# Reading a nanobody interface with Vps28, mutation by mutation

The target is vacuolar protein sorting-associated protein 28 (Vps28) from Basidiomycota, possibly a single domain of it: MDHPAALHRIQVGVPATVEHSSEAGPETAKWVAETTQWFITFADALKLGMRAKDQLHPHLQELVTSYARFKGSKDWEGRSKMVGWLITLNGMKASEQLTEEQVRQLSFDIEHAYGEFLRSLSSKEDHS

The starting binder is a nanobody: EVQLVESGGGLVQAGGSLRLSCVASGISDDLDLAAWYRQPPGNERDWVATILGDKVYYADSVKGRFTVSRDNAKNTLYLQMNSLEPEDTATYYCWDYRRRIWGQGTLVTVSS

The site is a helical surface of the target, where nonpolar Val64, Ala68, Val83, Leu86 and Ile87 lie among polar Gln61, Thr65 and Asn90 and positively charged Arg69 and Arg79. The nanobody meets it with its CDR loops and framework residue Trp47. Numbering runs sequentially along each chain and follows no antibody scheme.

Every structure and every effect on binding described here comes from computation, not experiment. Each variant is compared with the template, the best design up to that point.

## 1. What does D32Y do in CDR1?

Prediction: D32Y is computed to be unfavorable. The binder's Asp32 forms a salt bridge with target Arg79, whereas tyrosine hydrogen bonds to the backbone of target Ala68. The pose shifts, the binder's Leu33 and Arg98 lose packing, and its Tyr37 and Tyr57 find new contacts. Those gains apparently fall short of the losses, so the template keeps Asp32.

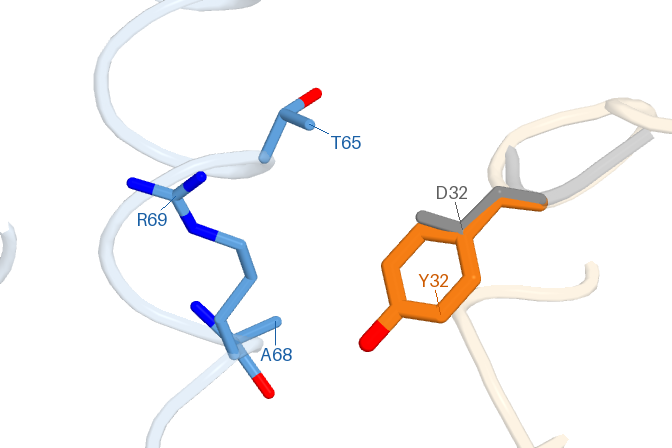
D32Y near target Thr65, Ala68 and Arg69, with the old binder laid onto the new pose; in close-ups the old side chain is gray, the new one orange and the target blue. Throughout, dashed lines are the polar contacts of just the one model drawn; the text follows the consensus of the predictions, so the two can differ.

## 2. How does CDR3 respond to Y97G?

Prediction: This variant is far less likely to bind, by the model. The binder's Tyr97 rests against target Leu86, and with glycine no reliable pose emerges. Removing the ring takes away nonpolar surface and loosens the backbone, either of which could unsettle the loop. Tyr97 stays.

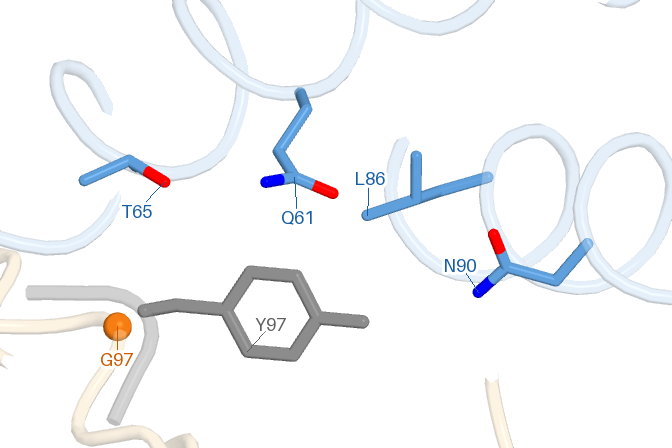
Y97G with target Gln61, Thr65, Leu86 and Asn90.

## 3. What happens with R100A?

Prediction: R100A is computed to be favorable and becomes the template. In CDR3, Arg100 makes a salt bridge with target Glu62 and lies against Thr65, which alanine only grazes. Meanwhile, the binder's Tyr97 gains a hydrogen bond to target Gln61 and packing on Val64. The shorter side chain may let the loop seat its tyrosine better, outweighing an ion pair that probably has to compete with water.

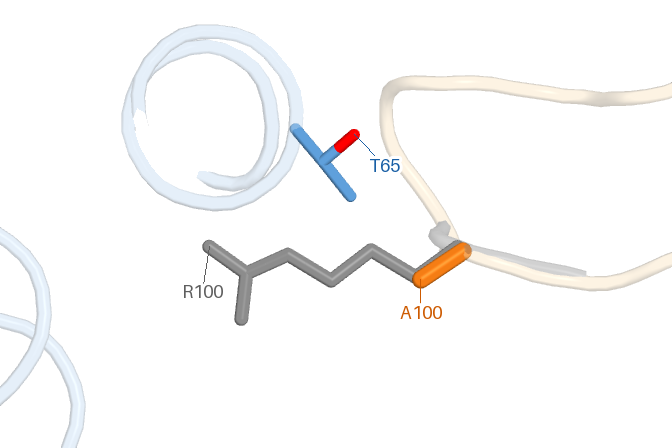
R100A beside target Thr65, with the old binder laid onto the new pose.

## 4. What does Y57S change in CDR2?

Prediction: Y57S leaves the nanobody less likely to bind, by the model. Serine still touches target Ile87, as the binder's Tyr57 does, but offers that greasy side chain much less surface. Farther away, binder Asp32 loses contact with target Lys74, and binder Tyr97 gives up its hydrogen bond to target Gln61. The mutation is dropped.

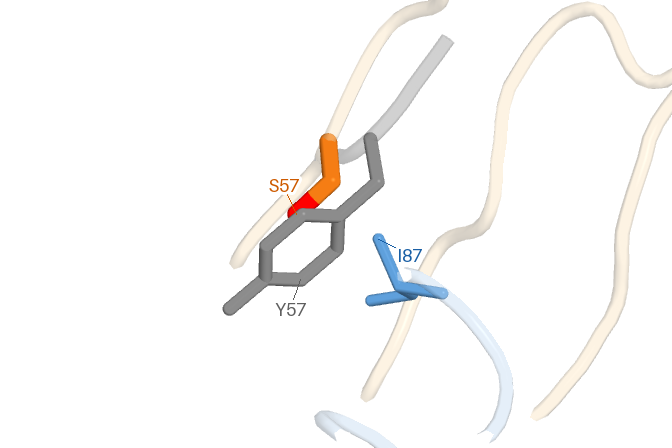
Y57S next to target Ile87.

## 5. How does Y97S fare?

Prediction: The computed effect is strongly unfavorable, and the template is unchanged. The binder's Tyr97 now hydrogen bonds to target Gln61 and packs against Gln61, Val64 and Leu86. Serine merely brushes Thr65, Ala68, Arg69 and Arg79. Binder Tyr37 takes over the bond to Gln61, evidently without making up the loss. Since serine has a hydroxyl too, tyrosine's value probably lies in the reach and surface of its ring.

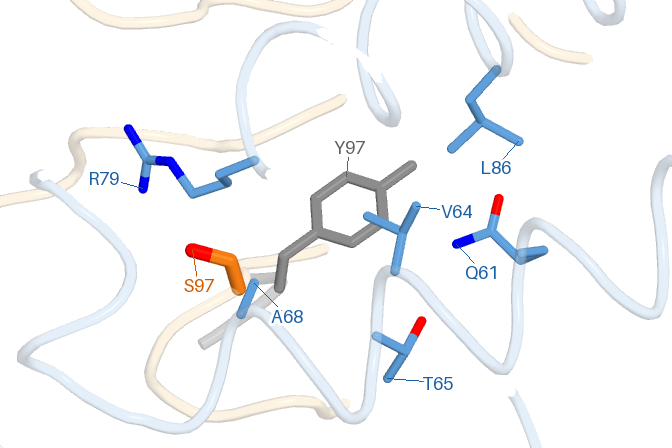
Y97S among target Gln61, Val64, Thr65, Ala68, Arg79 and Leu86.

## 6. What is the effect of R99S?

Prediction: With R99S the nanobody is more likely to bind, by the model, and the mutation joins R100A in the template. Neither arginine nor serine at this CDR3 position holds a steady target contact, and binder Arg98 even loses its packing on target Ala68. The contacts do not explain the gain, though less positive charge might suit a site bearing arginines of its own.

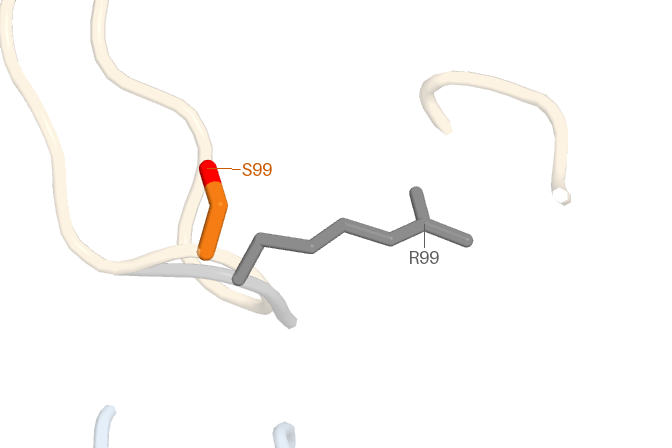
R99S, with no target residue close enough to be drawn.

## 7. What does L33F do in CDR1?

Prediction: L33F is computed to be highly unfavorable and is set aside. The binder's Leu33 sits on target Val83, but the larger phenylalanine settles on Val64 and Ala68 in a shifted pose. Binder Asp30 and Asp32 lose their salt bridges to target Lys74 and Arg79, respectively. In this template, the ring's new packing seems too little to pay for the rearrangement.

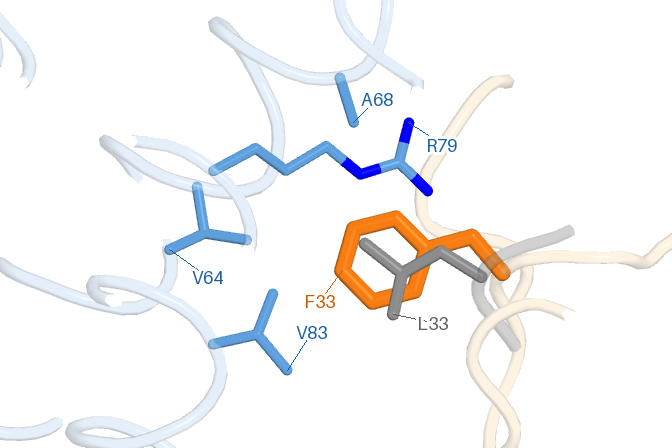
L33F with target Val64, Ala68, Arg79 and Val83.

## 8. How does CDR2 respond to T50N?

Prediction: The model makes T50N much less likely to bind, so Thr50 remains. The binder's threonine only skims target Ile87, while asparagine presses against it, putting a polar amide on a hydrocarbon that cannot hydrogen bond. Binder Tyr97 also loses its hold on target Gln61 and Thr65. Both changes may contribute, and new packing between binder Leu33 and target Arg79 does not compensate.

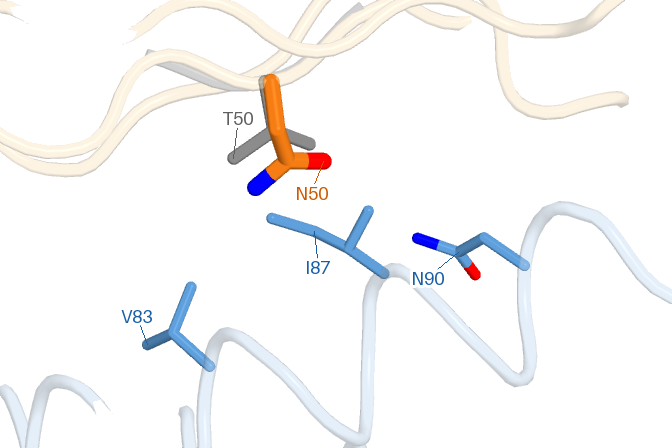
T50N near target Val83, Ile87 and Asn90.

## 9. What happens with L52I?

Prediction: L52I is computed to be unfavorable. In CDR2, Leu52 lies against target Ser80 and Val83. Isoleucine keeps Val83 but trades Ser80 for Arg79, and the salt bridge from binder Asp30 to target Lys74 disappears. These side chains have the same size and branch at different points, so shape is the likely issue. The template retains leucine.

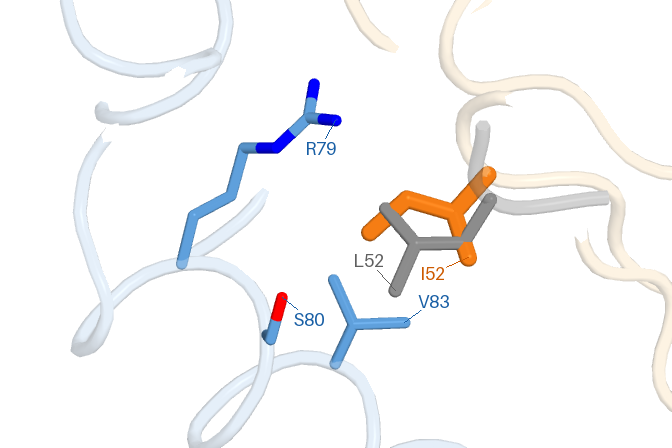
L52I against target Arg79, Ser80 and Val83.

## 10. What do D30N/Y97R do together?

Prediction: The pair is far less likely to bind, by the model, and neither mutation is kept. In the template, Asp30 pairs with target Lys74, while Tyr97 hydrogen bonds to target Gln61 and contacts Val64, Thr65 and Leu86. The variant has no dependable pose. Losing the ring fits the earlier results at position 97, but neutralizing Asp30 could matter too.

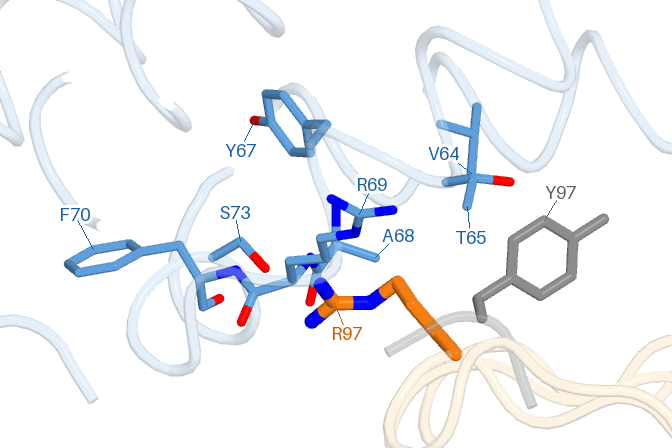
Y97R, with the variant laid onto the earlier design's pose, near target Val64, Thr65, Tyr67, Ala68, Arg69, Phe70 and Ser73.

## 11. How does Y57H fare?

Prediction: The computation finds Y57H unfavorable, and the binder keeps Tyr57. Histidine packs on target Ile87 just as tyrosine does, so the contacts alone give no explanation. Taken with serine, the result suggests that Ile87 prefers a broad aromatic face to a smaller, more polar partner.

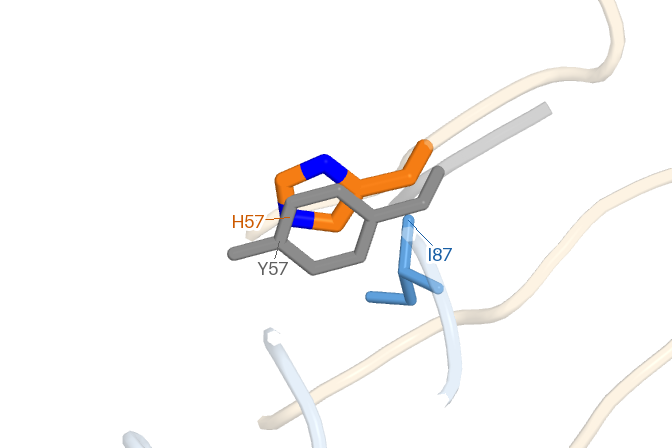
Y57H beside target Ile87.

## 12. What is the effect of D30E/R98Y?

Prediction: This combination is less likely to bind, by the model, and is not carried forward. Glutamate preserves the charge of binder Asp30 but not its salt bridge to target Lys74, making no steady contact. In CDR3, Arg98 lies along target Arg69 and Lys71, while tyrosine retains only Arg69. Both positions lose something, so neither can be singled out.

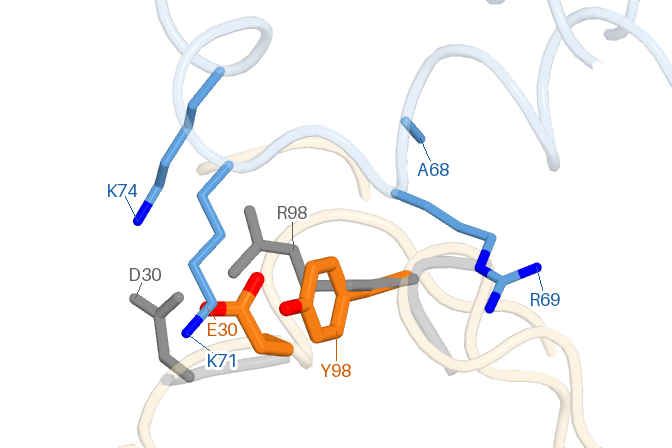
D30E/R98Y with target Ala68, Arg69, Lys71 and Lys74.

## 13. What does L52W change in CDR2?

Prediction: L52W is computed to be strongly unfavorable. The binder's Leu52 fits against target Ser80 and Val83, but with tryptophan the model cannot place the nanobody with confidence. The rigid indole may be too bulky for this spot on the helix. Leucine stays.

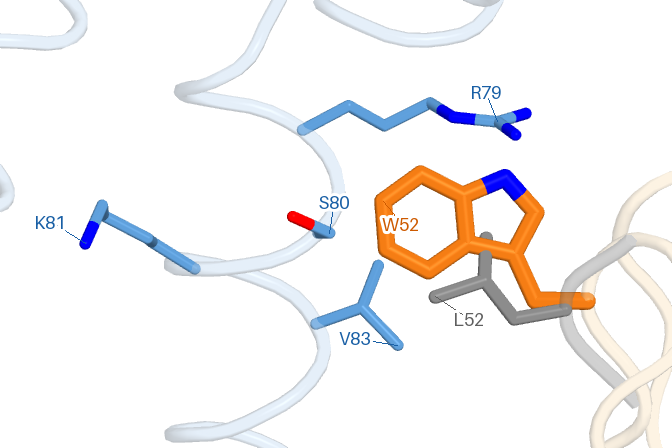
L52W near target Arg79, Ser80, Lys81 and Val83, with the variant laid onto the earlier design's pose.

## 14. How does CDR1 respond to D29Y?

Prediction: By the model, D29Y makes binding less likely, and the template stands. The binder's Asp29 forms a salt bridge with target Lys71, while tyrosine finds no lasting partner. The variant appears to surrender a charge match and get no packing in return.

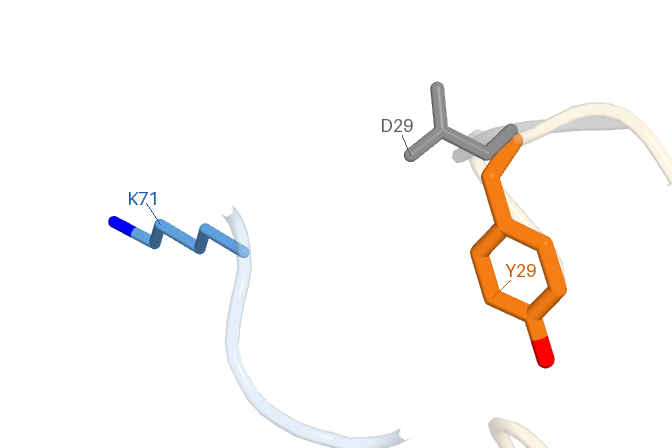
D29Y near target Lys71.

## 15. What happens with L52V?

Prediction: The computed effect of L52V is highly unfavorable, so it is discarded. The shorter valine holds target Val83 but loses Ser80. The binder's Asp30 salt bridge and Tyr97 hydrogen bond also go. Binder Arg98 gains a hydrogen bond to the backbone of target Ala68, but comes close to the like-charged Arg79. With smaller, larger and differently branched replacements all worse, leucine's particular shape seems to suit this pose.

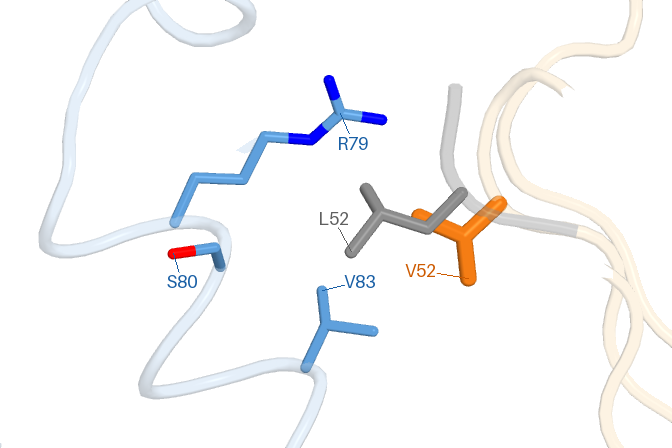
L52V with target Arg79, Ser80 and Val83.

## 16. What do L33F/R98F do together?

Prediction: L33F/R98F is computed to be favorable and becomes the template. The pose shifts, and binder Phe33 leaves target Val83 for Val64, Thr65 and Ala68. Where binder Arg98 touches target Arg69 and Lys71, Phe98 packs on Thr65, Ala68 and Arg69, and its backbone hydrogen bonds to Arg69. Binder Tyr57 extends onto target Val83.

The Asp30 and Asp32 salt bridges vanish, as they do with L33F alone on the same template. Adding Phe98 therefore reverses that outcome, perhaps because the rings together cover enough of the helix to repay the loss. R98F is not tried alone, so its effect without Phe33 is unknown.

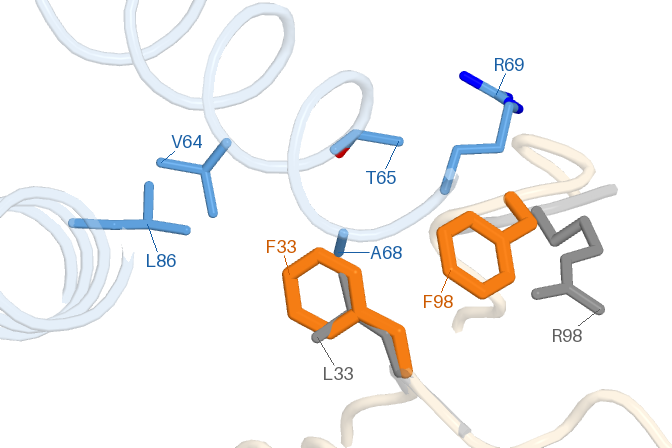
L33F/R98F with target Val64, Thr65, Ala68, Arg69 and Leu86, the old binder laid onto the new pose.

## 17. How does F98Y fare?

Prediction: F98Y is much less likely to bind, by the model, and Phe98 stays. Tyrosine keeps only target Ala68, losing Thr65, Arg69 and the backbone hydrogen bond. The pose shifts again: binder Asp32 pairs with target Lys74, but binder Tyr57 leaves target Val83 and binder Tyr97 loses its packing on target Gln61. The added hydroxyl may lack room or a partner where the phenyl ring sits.

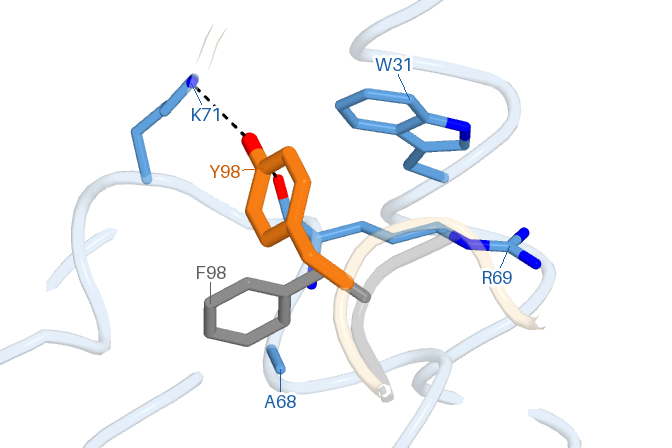
F98Y near target Trp31, Ala68, Arg69 and Lys71, with the old binder laid onto the new pose.

## What the predictions favor

The best design carries L33F/R98F/R99S/R100A. It is predicted to be far more likely to bind than the starting nanobody, and its interface is modelled with confidence.

Its sequence is: EVQLVESGGGLVQAGGSLRLSCVASGISDDLDFAAWYRQPPGNERDWVATILGDKVYYADSVKGRFTVSRDNAKNTLYLQMNSLEPEDTATYYCWDYFSAIWGQGTLVTVSS

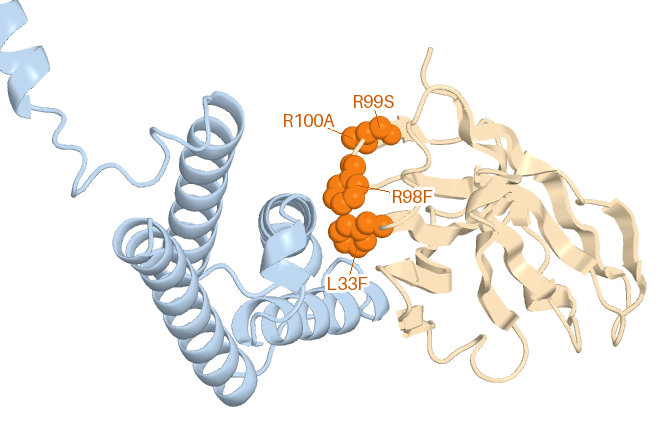
The whole final complex, with the target pale blue, the binder pale orange and the side chains that differ from the start as orange spheres.

The predictions favor aromatic cover for this helical surface. Binder Phe33 and Phe98, introduced together, cover target Val64, Thr65, Ala68 and Arg69, and position 98 needs phenylalanine over tyrosine in this pose. The binder's Tyr97 meets target Gln61, its Tyr57 spans Val83 and Ile87, and its Thr50 also rests on Ile87. Binder Trp47, never varied, lies on target Ile87, Asn90 and Gly91. At binder positions 99 and 100, small uncharged side chains are preferred to arginine.

The predictions argue against removing the ring at binder position 97, putting smaller polar residues at 57 or an amide at 50, and reshaping Leu52, though all of these are tested before the pose changes. The CDR1 aspartates appear useful in the earlier pose, yet no salt bridge features in the final interface. Giving up a salt bridge is favored here only when better packing comes with it.